Editing an antibody against a Clostridium cytoskeletal protein

The target is a polymer-forming cytoskeletal protein from Clostridium sp., possibly a single domain of it: MENKSDMKISGSGSISSGVYNDIKISGSGGILGDVDCNDIKISGSASCKGEIKANNLKVSGSSSFYKDVEVKEFLKIM

The starting binder is an antibody Fv: VH: EVKLVESGGDLVKPGGSLKLSCAASGFTFGALQMSWVRQTPDKRLEWVATIIVQFDSTYYPDSVKGRFTISRDNAKNTLYLQIDSLKSEDTAIYFCARLSHRDNGRYWGQGTSVTVSS VL: DIVMTQSPATLSVTPGDRVSLSCRASQTVDYDVHWYQQKSHESPRLLIKFATTRASGIPSRFSGSGSGSDFTLSINSVEPEDVGVYYCQNDYDGKMTFGGGTKLEIK

Antibody residues carry H: for the heavy chain or L: for the light chain, and target residues have no prefix. Numbering runs sequentially along each chain. Every structure and binding outcome here comes from computation, and none has been measured.

The site mixes hydrophobic strand residues, including Phe65, Val69 and Ile77, with loops bearing Tyr66 and the charged Asp34, Glu51, Lys67 and Asp68. Each round edits the parent sequence, meaning the best design so far, and is compared with it.

What comes of changing H:Leu32 to Gly, where the leucine in the first heavy loop only grazes Asp68?

Prediction: The variant is predicted to bind worse, and the parent sequence stays. No reliable bound arrangement emerges. So faint a contact hardly explains the loss, but glycine may make the loop too flexible.

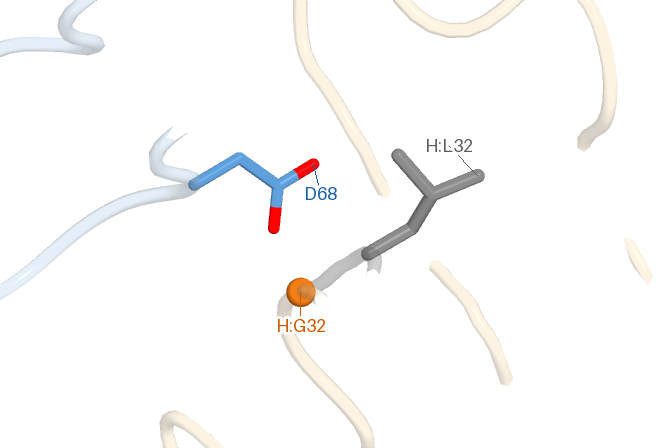
H:Leu32 to Gly beside Asp68, with the old side chain in gray, the new residue in orange and the target in blue. The close-ups each come from a single predicted structure, whose polar contacts are dashed; the description keeps to bonds found in a majority of the models.

What about H:Ser57 to Gln, L:Tyr92 to Val and L:Gly94 to Tyr together? The serine has no stable partner, while L:Tyr92 brushes Lys49 and L:Gly94 brushes Tyr66.

Prediction: The trio is predicted to improve binding, and all three edits enter the parent sequence. H:Gln57 hydrogen-bonds to the backbone of Ser63 and Phe65 and rests against Ser64. L:Tyr94 lies against Tyr66, and L:Val92 just reaches Lys67, which trades a salt bridge with L:Asp91 for a hydrogen bond to the L:Asp93 backbone. Glutamine's extra length plausibly lets it reach the strand, though no edit can be credited alone.

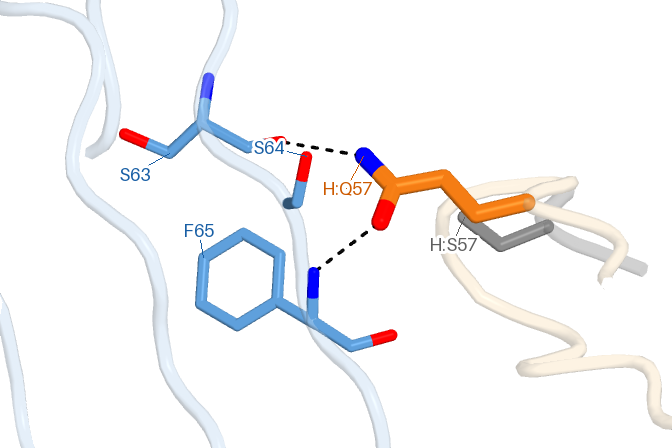
H:Ser57 to Gln, with target residues Ser63, Ser64 and Phe65.

How does L:Tyr94 to Leu fare, replacing the ring that now meets Tyr66?

Prediction: This design is predicted to bind worse, so tyrosine stays. Its placement on the target is uncertain. Branched leucine may fit poorly in a spot that accepts either a flat ring or tiny glycine.

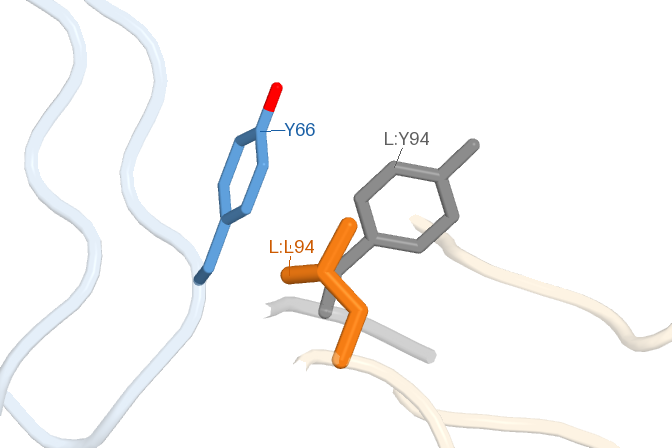
L:Tyr94 to Leu, next to the target's Tyr66.

What follows from H:Gln33 to Arg? The glutamine sits against Lys67 and Asp68, and its backbone hydrogen-bonds to Asp68.

Prediction: Arginine is predicted to improve binding greatly and is carried forward. Its own contacts match glutamine's. Elsewhere, Glu70 gains contact with H:Leu32 and a salt bridge with H:Arg98, while L:Asp93 loses its bond to Lys67. The added positive charge may suit the acidic surroundings of Asp68 and Glu70, though arginine forms no salt bridge itself.

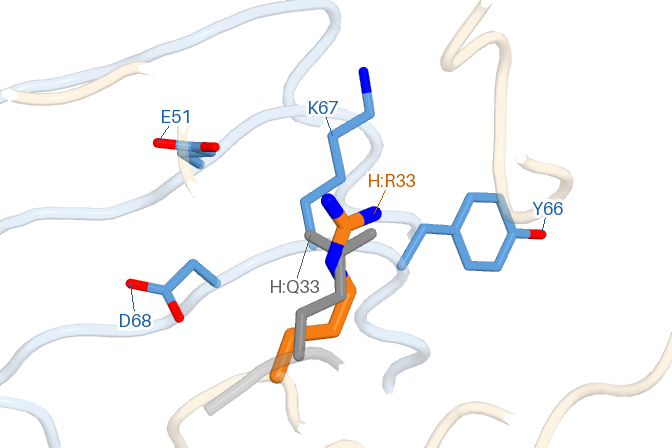
H:Gln33 to Arg among target residues Glu51, Tyr66, Lys67 and Asp68.

What if a round combines H:Leu32 to Tyr, H:Arg98 to Asn and H:Arg102 to Glu? The leucine touches Glu70, and H:Arg98 forms salt bridges with Asp68 and Glu70. H:Arg102 pairs with Asp36 and Glu51, bonds to the Val35 backbone and leans on Lys53.

Prediction: The combination is predicted to bind far worse and is dropped. It yields no dependable complex. Removing one positive charge and reversing another beside acidic residues is a likely cause, although the tyrosine could contribute.

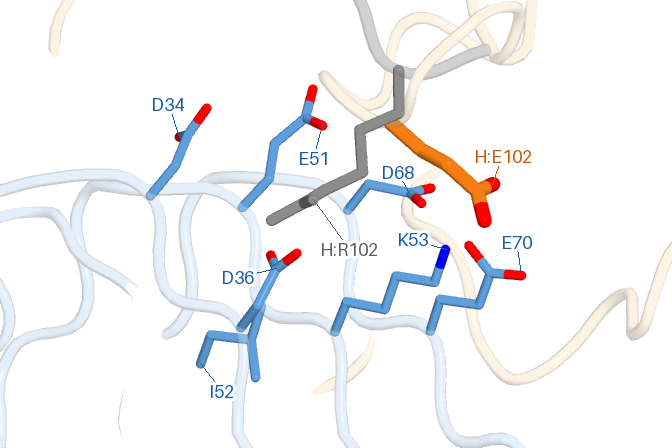
H:Arg102 to Glu, overlaid on the earlier design's pose near Asp34, Asp36, Glu51 and Lys53.

How do H:Gln57 to Tyr, H:Ser100 to Lys and L:Tyr94 to Leu work together? The glutamine bonds to the backbone of Ser63 and Phe65, the serine bonds to Glu51 and touches Asp68, and the tyrosine meets Tyr66.

Prediction: These edits are predicted to impair binding severely, and none is kept. Without a trustworthy pose, the reasons are tentative. Leucine was already unfavorable alone, tyrosine lacks glutamine's amide, and lysine may be too long for the serine's space.

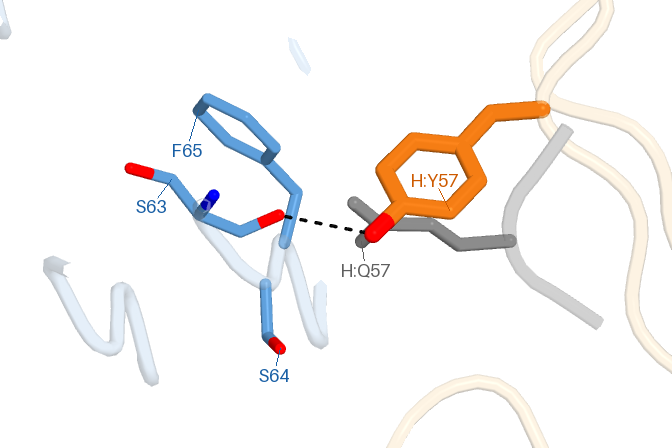
H:Gln57 to Tyr, with target residues Ser63, Ser64 and Phe65.

What is the effect of H:Leu32 to Ile, H:Arg98 to Ala and H:Ser100 to Ala? All three face acids: the leucine meets Glu70, the arginine Asp68 and Glu70, and the serine Glu51 and Asp68.

Prediction: The result is predicted to bind much worse, leaving the parent sequence unchanged. The antibody cannot be placed with confidence. Alanine side chains offer neither salt bridges nor hydrogen bonds, which probably matters here, but the three effects cannot be separated.

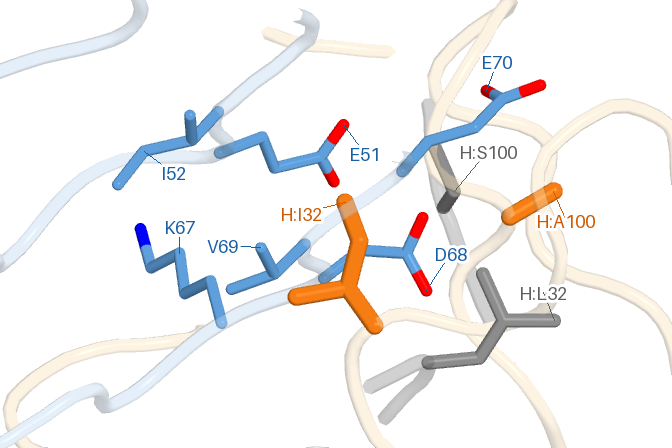
H:Leu32 to Ile and H:Ser100 to Ala, overlaid on the earlier design's pose near Glu51, Asp68 and Glu70.

What does H:Tyr59 to Phe do? This tyrosine lies against Phe65 and Tyr66 and hydrogen-bonds to the Phe65 backbone.

Prediction: The variant is predicted to bind about equally well, and the parent sequence keeps tyrosine. Phenylalanine retains only the Tyr66 contact, suggesting that the hydroxyl's bond adds little overall.

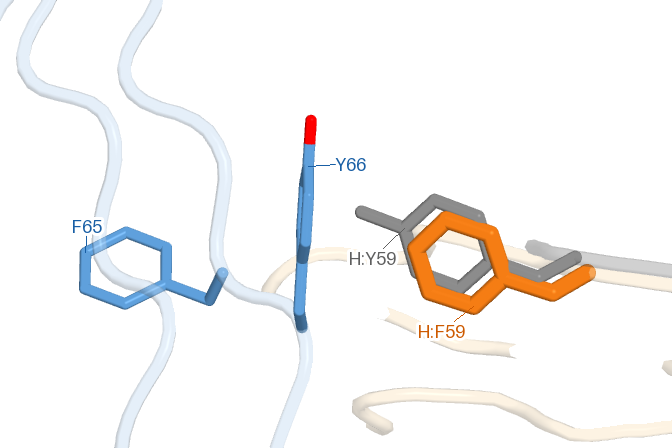
H:Tyr59 to Phe beside the target's Phe65 and Tyr66.

What happens with L:Asp32 to Glu, L:Phe50 to Asn and L:Asp91 to Thr? Lys67 has a salt bridge with L:Asp32 and a hydrogen bond to the L:Asp91 backbone, while the phenylalanine skims Asp34.

Prediction: The set is predicted to impair binding and is discarded. Both links to Lys67 survive, but L:Asn50 finds no lasting partner and L:Glu32 comes close to the similarly charged Asp34. Heavy-chain contacts also shift: H:Arg33 gains a salt bridge with Asp68, while H:Ala31 leaves Val69. Repulsion between the acids may be part of the cost.

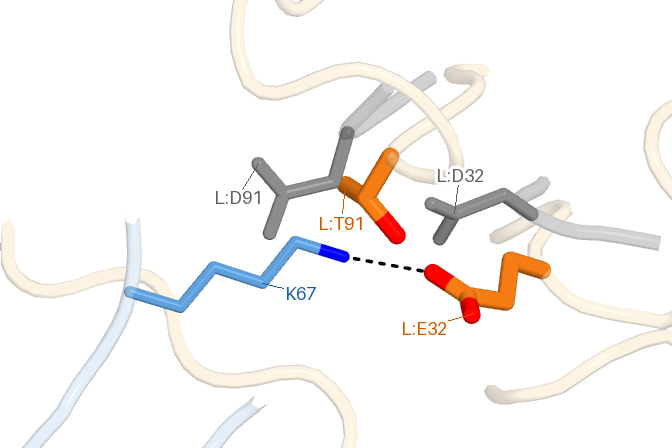
L:Asp91 to Thr and L:Asp32 to Glu around the target's Lys67.

How about H:Ala31 to Tyr, where the alanine touches Val69 and their backbones share a hydrogen bond?

Prediction: With tyrosine, the antibody is predicted to bind far worse, so alanine remains. Tyrosine keeps both interactions and reaches Leu75, but H:Gln54 loses Leu75 and Ile77, and H:Ile52 loses Lys67. The large ring seems to gain its contact by crowding out the second heavy loop.

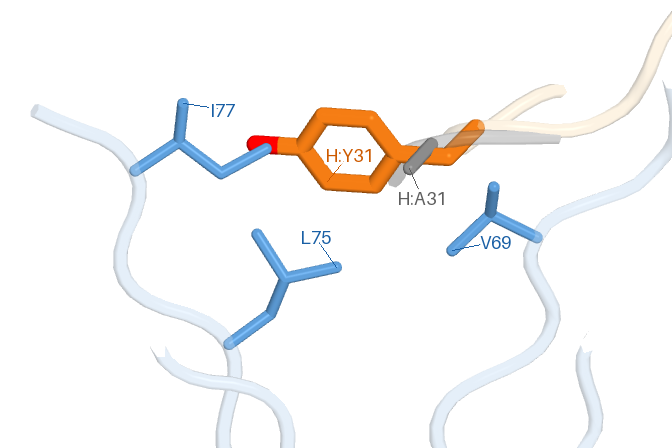
H:Ala31 to Tyr, with target residues Val69, Leu75 and Ile77.

Where do H:Arg33 to Lys, H:Ile52 to Met and H:His101 to Tyr lead? The arginine contacts Lys67 and Asp68, the isoleucine spans Phe65, Tyr66 and Lys67, and the histidine hydrogen-bonds to Asp34 and Glu51.

Prediction: Together they are predicted to impair binding sharply, and the parent sequence stands. No convincing complex is available to show why. Each edit preserves a broad character, whether positive, hydrophobic or aromatic, so exact shape may matter at one or more of these positions.

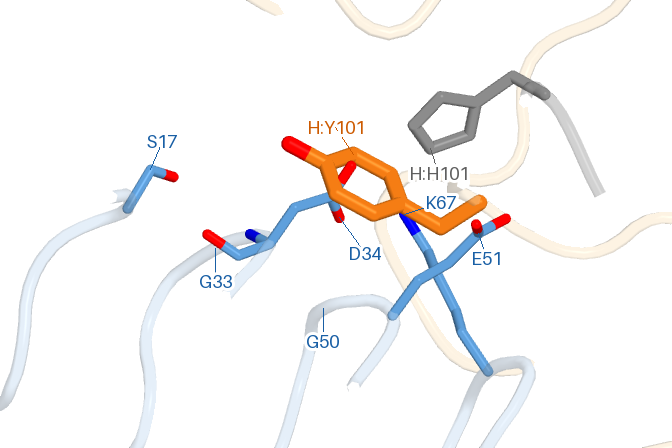
H:His101 to Tyr, overlaid on the earlier design's pose near Asp34, Glu51 and Lys67.

What comes of H:Phe55 to Ile? The ring covers a hydrophobic patch made of Val59, Phe65, Val69 and Ile77.

Prediction: The isoleucine variant is predicted to bind worse and is set aside. It stays on the patch, exchanging Val59 for Leu75, but H:Gln54 loses Ile77, and both H:Leu32 and H:Arg98 lose Glu70. Its particular shape may seat the antibody less favorably in this parent sequence.

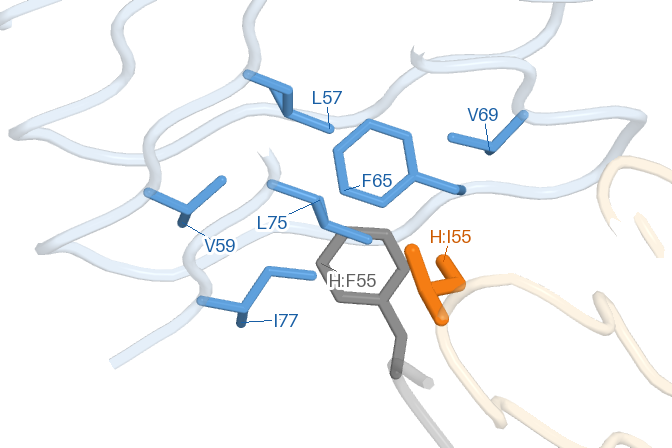
H:Phe55 to Ile among target residues Leu57, Val59, Phe65, Val69, Leu75 and Ile77.

How does H:Ser100 to His turn out, given that the serine hydrogen-bonds to Glu51 and rests on Asp68?

Prediction: Histidine is predicted to impair binding greatly, so serine stays. The ring makes only glancing contact with either acid. H:Arg102 gains bonds to Asp34 and Glu51, but H:Ala31 loses Val69 and H:Leu32 loses Glu70. There is probably too little room for a bulky side chain.

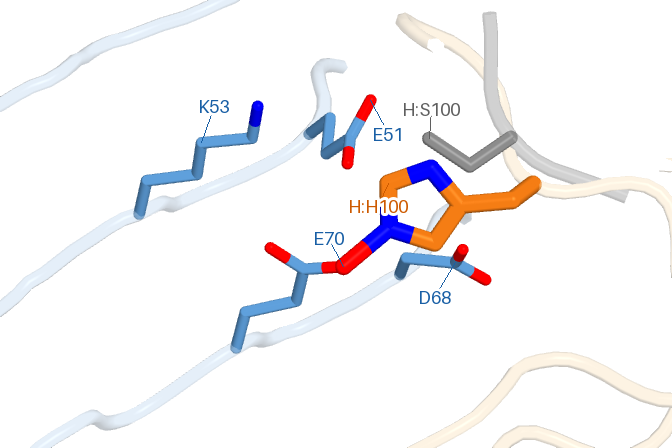
H:Ser100 to His, with target residues Glu51, Lys53, Asp68 and Glu70.

What about H:Phe55 to Asn, H:His101 to Lys and H:Arg102 to Val? The phenylalanine occupies the hydrophobic patch, the histidine bonds to Asp34 and Glu51, and the arginine forms salt bridges with Asp36 and Glu51.

Prediction: This variant is predicted to bind far worse and goes no further. Its bound position is unresolved. A polar amide on a greasy surface and the loss of arginine's salt bridges are both plausible causes.

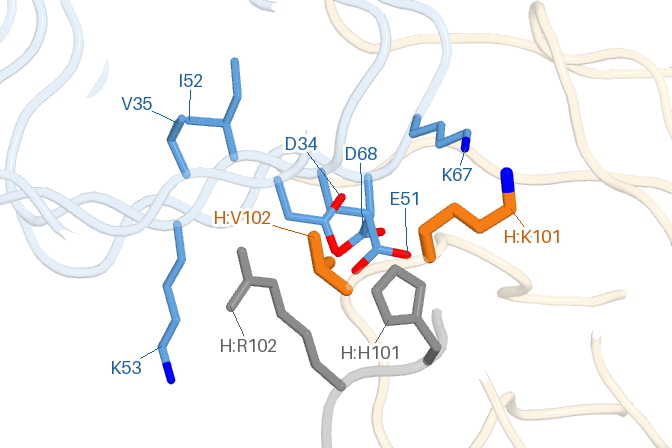
H:Arg102 to Val and H:His101 to Lys, overlaid on the earlier design's pose near Asp34, Val35, Glu51 and Lys53.

What happens with H:Phe55 to Val, H:Arg106 to Asn and L:Tyr94 to Gly? The phenylalanine sits on Val59, Phe65, Val69 and Ile77, the arginine has no regular target contact, and the tyrosine lies against Tyr66.

Prediction: The design is predicted to bind far better and becomes the parent sequence. H:Val55 holds Phe65, Val69 and Ile77, H:Asn106 has no stable partner, and L:Gly94 only brushes Tyr66. The first heavy loop shifts its contacts: H:Ala31 moves from Val69 to Glu70, H:Leu32 moves from Glu70 to Asp68, and H:Arg33 bonds to the Tyr66 backbone. Smaller side chains may allow a better seating, but no single edit can claim the gain.

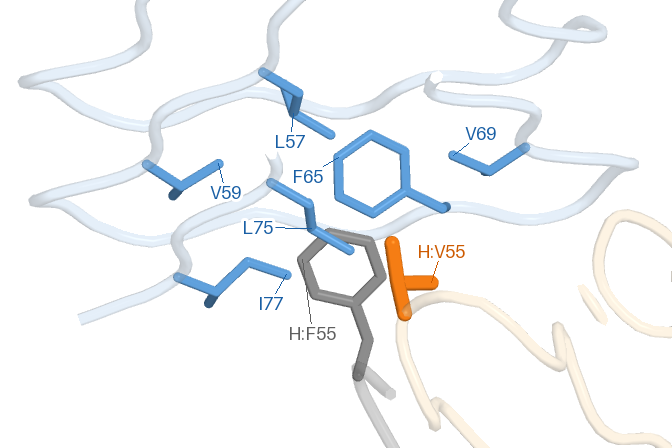
H:Phe55 to Val among target residues Leu57, Val59, Phe65, Val69, Leu75 and Ile77.

That design is the best overall and is predicted to bind far better than the start. It carries H:Gln33 to Arg, H:Phe55 to Val, H:Ser57 to Gln, H:Arg106 to Asn and L:Tyr92 to Val, with L:Gly94 restored.

Its sequence is: VH: EVKLVESGGDLVKPGGSLKLSCAASGFTFGALRMSWVRQTPDKRLEWVATIIVQVDQTYYPDSVKGRFTISRDNAKNTLYLQIDSLKSEDTAIYFCARLSHRDNGNYWGQGTSVTVSS VL: DIVMTQSPATLSVTPGDRVSLSCRASQTVDYDVHWYQQKSHESPRLLIKFATTRASGIPSRFSGSGSGSDFTLSINSVEPEDVGVYYCQNDVDGKMTFGGGTKLEIK

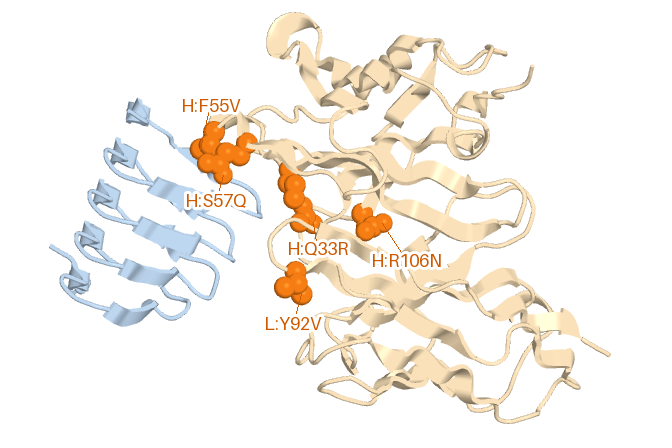
The final complex, with the target in pale blue, the antibody in pale orange and side chains that differ from the start as orange spheres.

The predictions favor an interface carried mainly by the heavy chain. Along the target's strands, that means hydrophobic side chains at H:Ile52 and H:Val55 to cover Phe65, Val69 and Ile77, and amides at H:Gln54 and H:Gln57 to bond to the backbone. Tyr66 takes an aromatic partner in H:Tyr59, whose hydroxyl appears optional.

Around the acids, the predictions favor positive charge. H:Arg98 pairs with Asp68 and H:Arg102 with Asp34, while H:Arg33, beside Asp68, is the only edit predicted to improve binding by itself. The light chain adds an acid, L:Asp93, opposite Lys49. The changes to avoid are bulky rings in place of H:Ala31 or H:Ser100, glycine in place of H:Leu32, leucine at L:94, and combinations that strip arginines from the acidic contacts. Hydrophobicity alone is no guide at H:55, where isoleucine is disfavored and valine is supported only alongside its companion edits.